User: A phenylalanine sits on a helix of 4a-hydroxytetrahydrobiopterin dehydratase from Dinophyceae, within the site where a 69-residue minibinder is modelled. How do the two proteins meet?

Target: MASSALRRLSGVEVSKAMGKLSPQWRLSSDSSECIHRTFQFRDFIGAFGFMSRVALVAEKADHHPNWSNVYSTVEVKLWTHDAGGLTDKDFSLASAMDKAAADTGLADGTS

Starting binder: SEEEKRLEDEAFLKFMESLENAPREELAEIFKNIPDLDEFRKKFTGHITYDEFLDLAREMYEAVIEKAQ

Here is the predicted structure of the unmutated complex.
Amino acid sequence: MASSALRRLSGVEVSKAMGKLSPQWRLSSDSSECIHRTFQFRDFIGAFGFMSRVALVAEKADHHPNWSNVYSTVEVKLWTHDAGGLTDKDFSLASAMDKAAADTGLADGTS
Amino acid sequence: SEEEKRLEDEAFLKFMESLENAPREELAEIFKNIPDLDEFRKKFTGHITYDEFLDLAREMYEAVIEKAQ
Repeated sequence: MASSALRRLSGVEVSKAMGKLSPQWRLSSDSSECIHRTFQFRDFIGAFGFMSRVALVAEKADHHPNWSNVYSTVEVKLWTHDAGGLTDKDFSLASAMDKAAADTGLADGTS
Repeated sequence: SEEEKRLEDEAFLKFMESLENAPREELAEIFKNIPDLDEFRKKFTGHITYDEFLDLAREMYEAVIEKAQ
């Protein structure tokens, strides 16, 4: 019941989910399995709009990103702490971030 | 109090919802209403976490509301 909501995805499931995201997302396993992406915006307004849109999605999903922002750059790392790795919530949030970034103006035009 | 925090959270989230669908031009207009925009932008020169972003966005909201009154 509760454990299915925090189910850690298998390597095959992760690979499949990664294929639905921007190719700029990378898989890492430094401390625990996570995905990460650096978003580079044209200016601070773009980065702020991105973070604002993502914050609303994250609050509604009760699943918050780990990020580090400096002006027009947002470095994001996603994982589910209680699962010790990646869950569907991480990929849902990553997908929302891809959409938000495309809407607010990435510096290099990638989405 | 708990109730006061919830009411502040609701007002802040409503403000953030107005930003969610705002195109860049509208965001720029909101930024023009920030008192001392340069000082606000300086708060983003360090590595800002998600929780710190929420705090700073709330500060911006409060400053915009105070200035508009």

Reply: Every structure here, and every gain, loss or neutral effect, is a computational estimate rather than a measurement. That phenylalanine, target F48, is surrounded by binder F31, F40, F44, F53 and M60. The binder's first helix lies across target S52, R53 and L56, and its loop after helix 3 runs alongside a target strand. This design is the first template, and a variant replaces the template only by outranking it.

User: Characterise the effect of binder substitutions F44I+F53Y on binding.

Reply: Strongly unfavourable: predicted binding suffers greatly. In the template, binder F44 in helix 3 rests against target F44 and F48, while binder F53 in helix 4 meets target F48, M51, S52 and W67. The variant cannot be placed reliably, so its contacts are unknown.

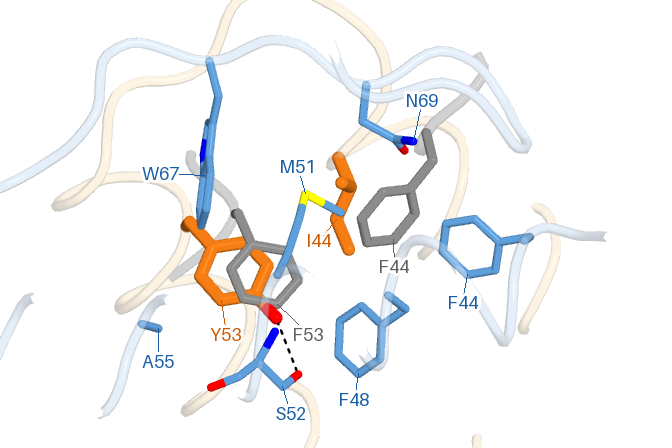
Binder F53Y and F44I near target F44, F48, M51, S52, A55, W67 and N69, with old side chains gray, new ones orange and target residues blue. Each close-up shows one of several predicted models, with close polar atoms joined by dashes; the discussion ignores those that don't recur across predictions.

User: Is G46L+F53H a gain-of-affinity pair?

Reply: No, it reduces predicted affinity. Binder G46, in the loop, only grazes target N69 and V70. Leucine adds bulk there, while histidine makes position 53 more polar. Either could hurt, but no dependable binding pose emerges.

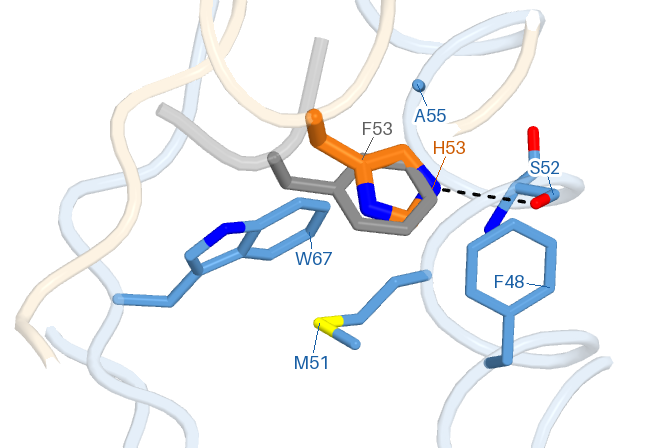
Binder F53H with target F48, M51, S52, A55 and W67.

User: Does F31D+I48R disrupt association with the target?

Reply: Yes, association is predicted to weaken. Binder F31 in helix 2 covers target F44, I45 and F48, and binder I48 shares a backbone hydrogen bond with target N69. Both become charged, and aspartate seems ill suited to that nonpolar patch, though the variant's placement is uncertain.

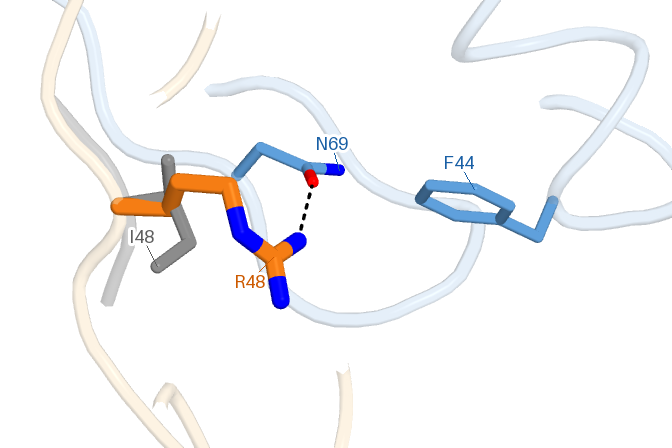
Binder I48R with target F44 and N69.

User: Is the L13A+F31L version a better binder than the template?

Reply: No, they are predicted to be on par. Binder L31 keeps the contacts with target F44, I45 and F48, suggesting that a ring is optional there. Binder L13 only brushes target L56, so alanine gives up little. Elsewhere, binder T45 leaves target Y71, and binder Y50 loses its hydrogen bond to target E59.

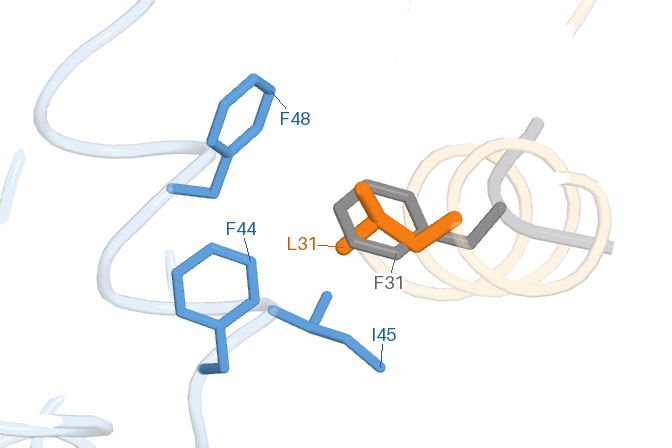
Binder F31L with target F44, I45 and F48.

User: What effect does A28M+F44I have on binding?

Reply: Unfavourable: computed binding suffers. Methionine enlarges binder residue 28, at the fringe of target I45, and isoleucine removes the ring lying against target F44 and F48. Both F44I variants lack a trustworthy pose, which casts suspicion on that substitution without isolating it.

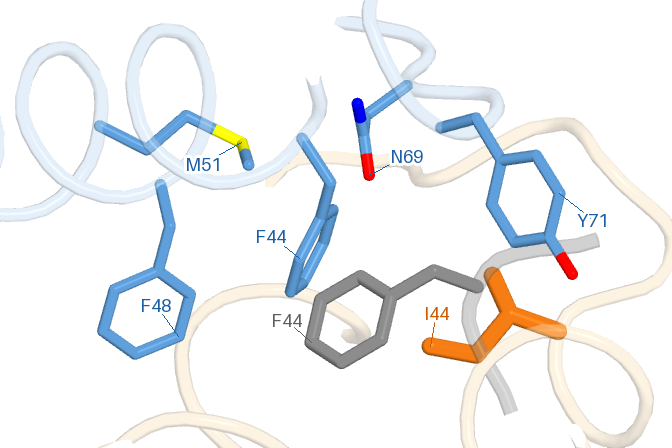
Binder F44I, overlaid on the earlier design's pose, with target F44, F48, M51, N69 and Y71.

User: Does L13W+E20A bring a gain in affinity?

Reply: Yes, predicted affinity improves greatly, and this becomes the template. In helix 1, binder W13 lies against target L56 and E59, where leucine hardly reaches L56. Binder A20 gives up target L56 but keeps its contact and backbone hydrogen bond with target R53. Binder F40 parts from target F44, and binder Y50 loses its hydrogen bond to target E59. The broad indole plausibly helps by covering more surface, although the credit belongs to the pair.

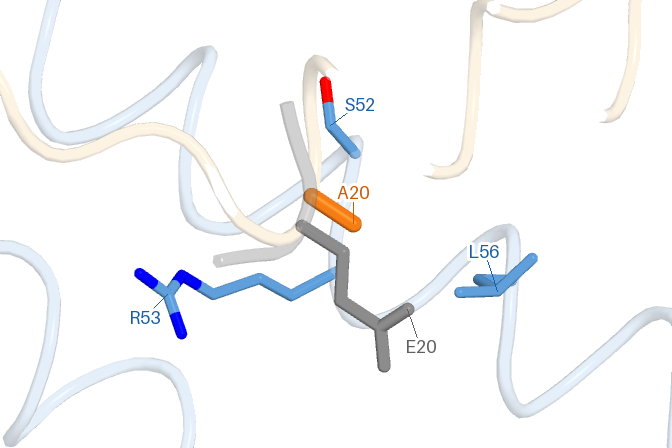
Binder E20A with target S52, R53 and L56.

User: Is association disrupted by W13Y+Y50F?

Reply: Yes, severely, in the prediction. The smaller binder Y13 loses target L56 and only skims E59. Binder F50, in helix 4, keeps target A55, A58, H64 and P65 but trades W67 for E59. The binder's loop also rearranges, gaining hydrogen bonds to target N66, W67 and N69 while losing those to S68 and Y71. New hydrogen bonds need not mean a better design.

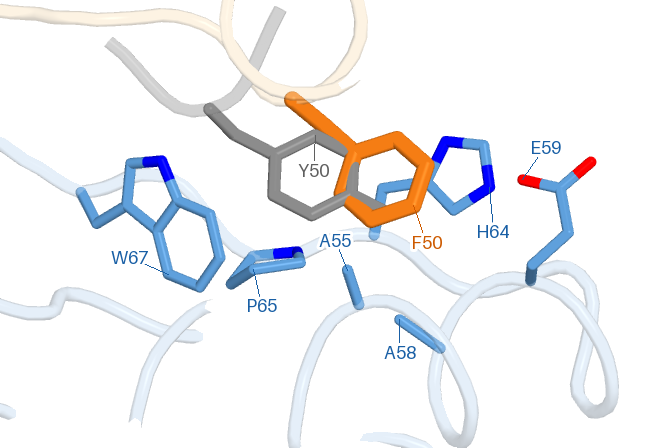
Binder Y50F with target A55, A58, E59, H64, P65 and W67.

User: Does F31L+F44Y make a better binder than the template?

Reply: No, predicted binding is about equal. Binder L31 again covers target F44, I45 and F48. Binder Y44 has no lasting contact and binder F40 leaves target F48, while binder A20 and A28 pick up target S52 and I45, respectively. These shifts may offset each other.

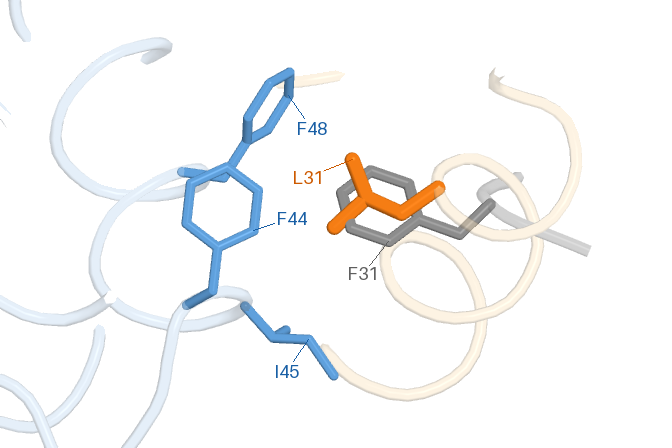
Binder F31L beside target F44, I45 and F48.

User: Characterise what W13Y+A20R does to binding.

Reply: Very unfavourable: modelled binding falls sharply. Binder R20 retains target R53 and reaches L56, but brings a positive charge near that target arginine. Binder Y13 again only skims target E59. Binder Y50 regains its hydrogen bond to that glutamate, while binder I48 loses its backbone bond to target N69. Both W13Y variants fare badly, suggesting that tryptophan matters, though neither changes it alone.

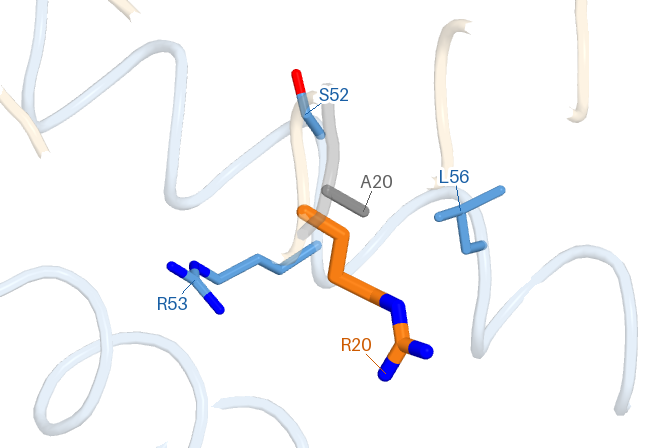
Binder A20R with target S52, R53 and L56.

User: Does L27N+T45K raise affinity?

Reply: No, it lowers predicted affinity. Binder L27 in helix 2 leans on target I45, which the polar asparagine scarcely reaches. In the loop, binder K45 finds no stable partner. Lost nonpolar contact may contribute, but so may the lysine.

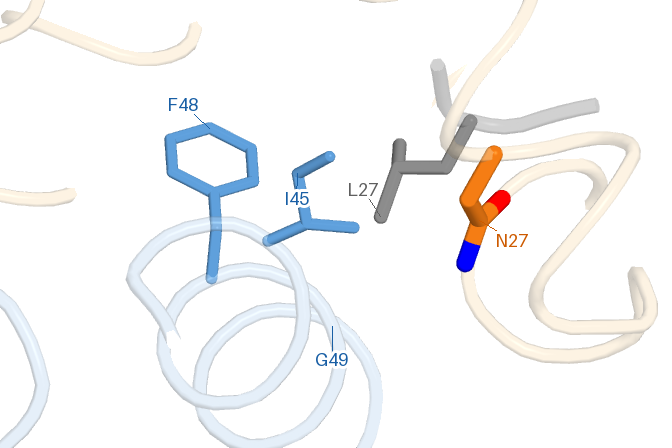
Binder L27N with target I45, F48 and G49.

User: Does I48R+T49L disrupt the association?

Reply: Yes, predicted association is badly disrupted. Binder I48 pairs its backbone with target N69, and binder T49 lightly touches target W67. New side chains might unsettle this pairing. As with the earlier I48R variant, there is no reliable pose to check that against.

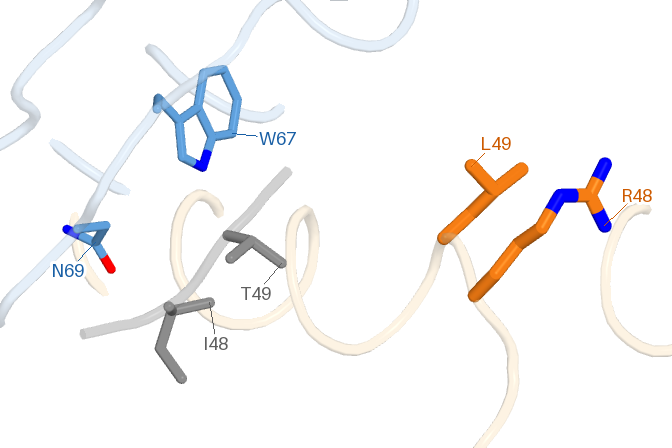
Binder I48R and T49L, overlaid on the earlier design's pose, with target W67 and N69.

User: Is the L27Q+H47K version better than the template?

Reply: Yes, it is predicted to be the better binder, and it becomes the template, retaining W13 and A20. Binder Q27 only brushes target I45 and G49, and binder K47 stays against target V70 but lacks histidine's hydrogen bond to target S68. Those local changes do not explain the gain. It may arise elsewhere: binder A20 meets target S52, binder F40 returns to target F44, and binder Y50 hydrogen-bonds to target E59 again.

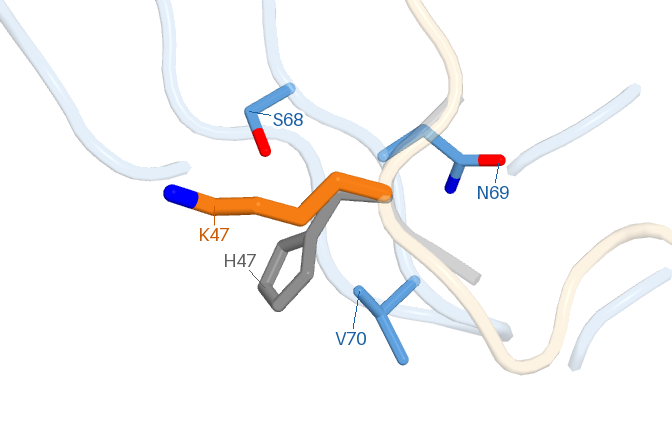
Binder H47K with target S68, N69 and V70.

User: How does R6K+F53H affect binding?

Reply: Very unfavourably: predicted binding drops steeply. Binder residue 6 makes no persistent target contact as arginine or lysine, so F53H is the likelier cause. Binder H53 keeps target F48, M51 and W67 but loses S52, and binder I48 no longer nestles against target N69. A smaller, more polar ring probably suits this largely hydrophobic pocket poorly.

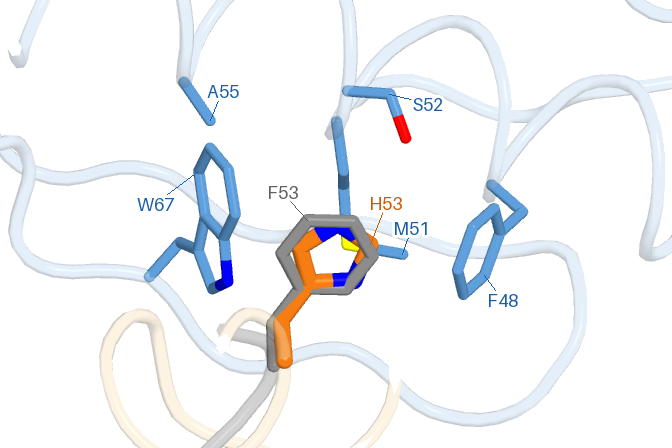
Binder F53H among target F48, M51, S52, A55 and W67.

User: Is F44Y+F53H a gain-of-affinity combination?

Reply: No, computed affinity declines. Binder Y44 keeps phenylalanine's contacts and adds target M51. Binder H53 still meets target F48, M51 and W67, and now hydrogen-bonds to target S52. These additions apparently fail to make up for a more polar residue 53.

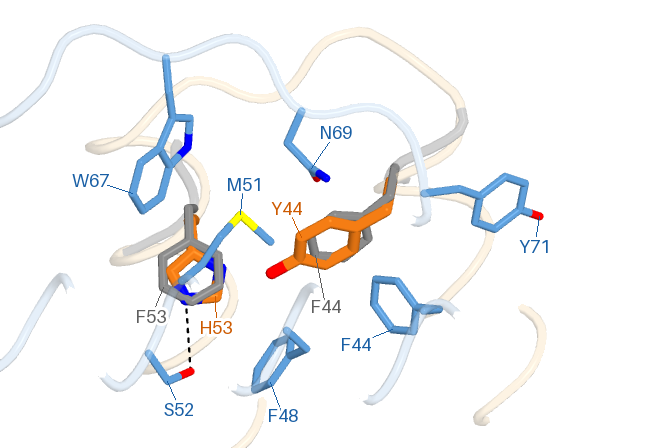
Binder F44Y and F53H with target F44, F48, M51, S52, W67, N69 and Y71.

User: Does Q27N+Y50R interfere with association?

Reply: Yes, modelled association is much weaker. Binder N27 stays marginal, near target I45. Binder R50 forms a salt bridge with target E59 and keeps H64, but abandons target A55, A58, P65 and W67. The loop's backbone bonds shift, and binder W13 and F40 lose target A55 and F48, respectively. Charge pairing seems a poor substitute for the ring's broad contact.

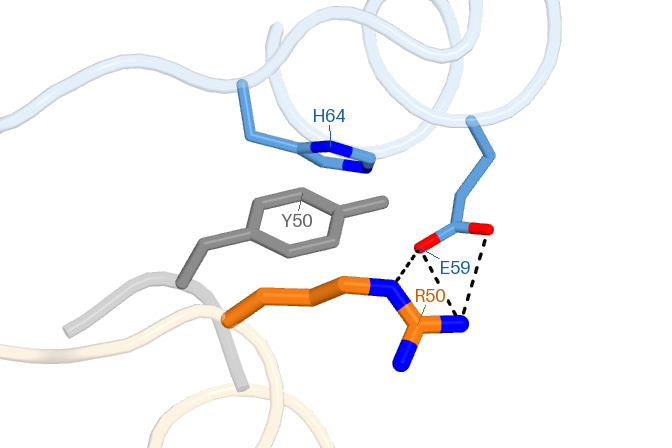
Binder Y50R, with the old binder overlaid on the new pose, beside target E59 and H64.

User: Characterise the effect of T45S+F53H.

Reply: Strongly unfavourable: binding is expected to suffer greatly. Binder S45 settles against target Y71, whereas threonine only grazes target V70, and binder R41 also reaches that tyrosine. Binder H53 again loses target S52, and its poorer fit probably outweighs those gains.

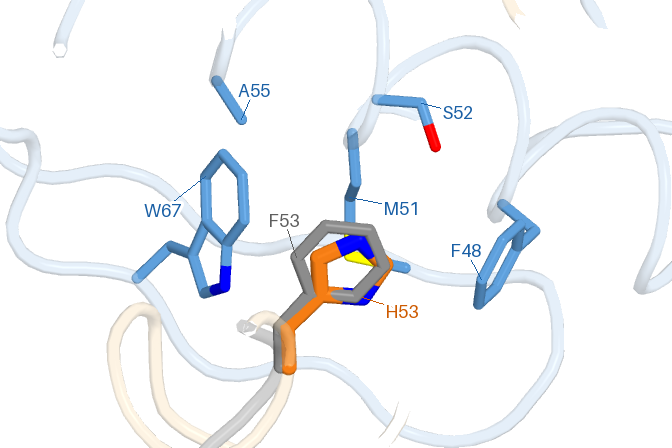
Binder F53H beside target F48, M51, S52, A55 and W67.

User: Does T49S+F53H increase affinity?

Reply: No, it greatly reduces predicted affinity. Binder S49 turns a glancing contact with target W67 into a backbone hydrogen bond. However, binder H53 loses target S52, and binder I48 loses its snug fit against target N69. Every F53H variant ranks lower whatever accompanies it, which points to the histidine.

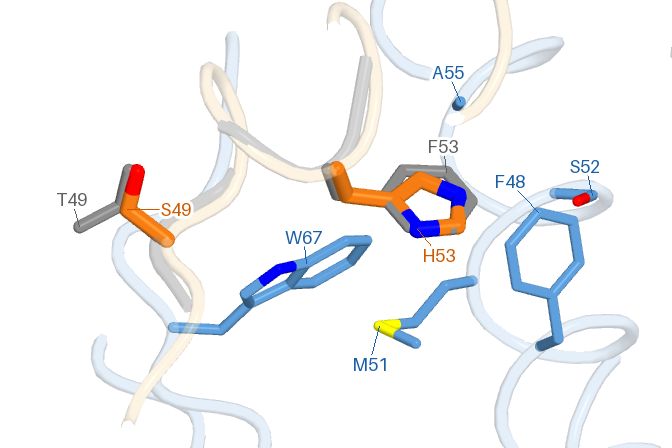
Binder F53H and T49S with target F48, M51, S52, A55 and W67.

User: Which design ranks best overall?

Reply: The one carrying L13W+E20A+L27Q+H47K. It ranks far above the start, and its interface is predicted with confidence.

Final binder: SEEEKRLEDEAFWKFMESLANAPREEQAEIFKNIPDLDEFRKKFTGKITYDEFLDLAREMYEAVIEKAQ

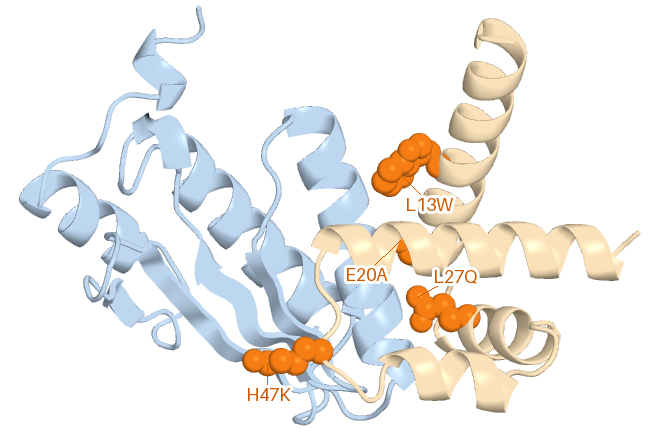
The whole final complex, with the target pale blue, the binder pale orange and side chains that differ from the start as orange spheres.

User: What does this target want from a binder?

Reply: The predictions favour a hydrophobic cluster around target F48, built from binder F31, F40, F44, F53 and M60. Phenylalanine at 53 has the strongest support, while 31 appears to accept leucine. They also favour large aromatics near target E59: tryptophan at binder 13 over target A55 and L56, and tyrosine at binder 50 reaching target H64, P65 and W67.

In the best model, backbone hydrogen bonds join binder A20, F44 and I48 to target R53, Y71 and N69, respectively, and binder R24 forms a salt bridge with target D43. Binder A20 is supported only together with W13, and Q27 only together with K47.

Since all substitutions come in pairs, the cautions are inferences. On the binder, the predictions argue against histidine or tyrosine at 53, charge at 31 or 48, isoleucine at 44, a smaller ring at 13, and phenylalanine or arginine at 50, even when a variant offers a new hydrogen bond or salt bridge in return.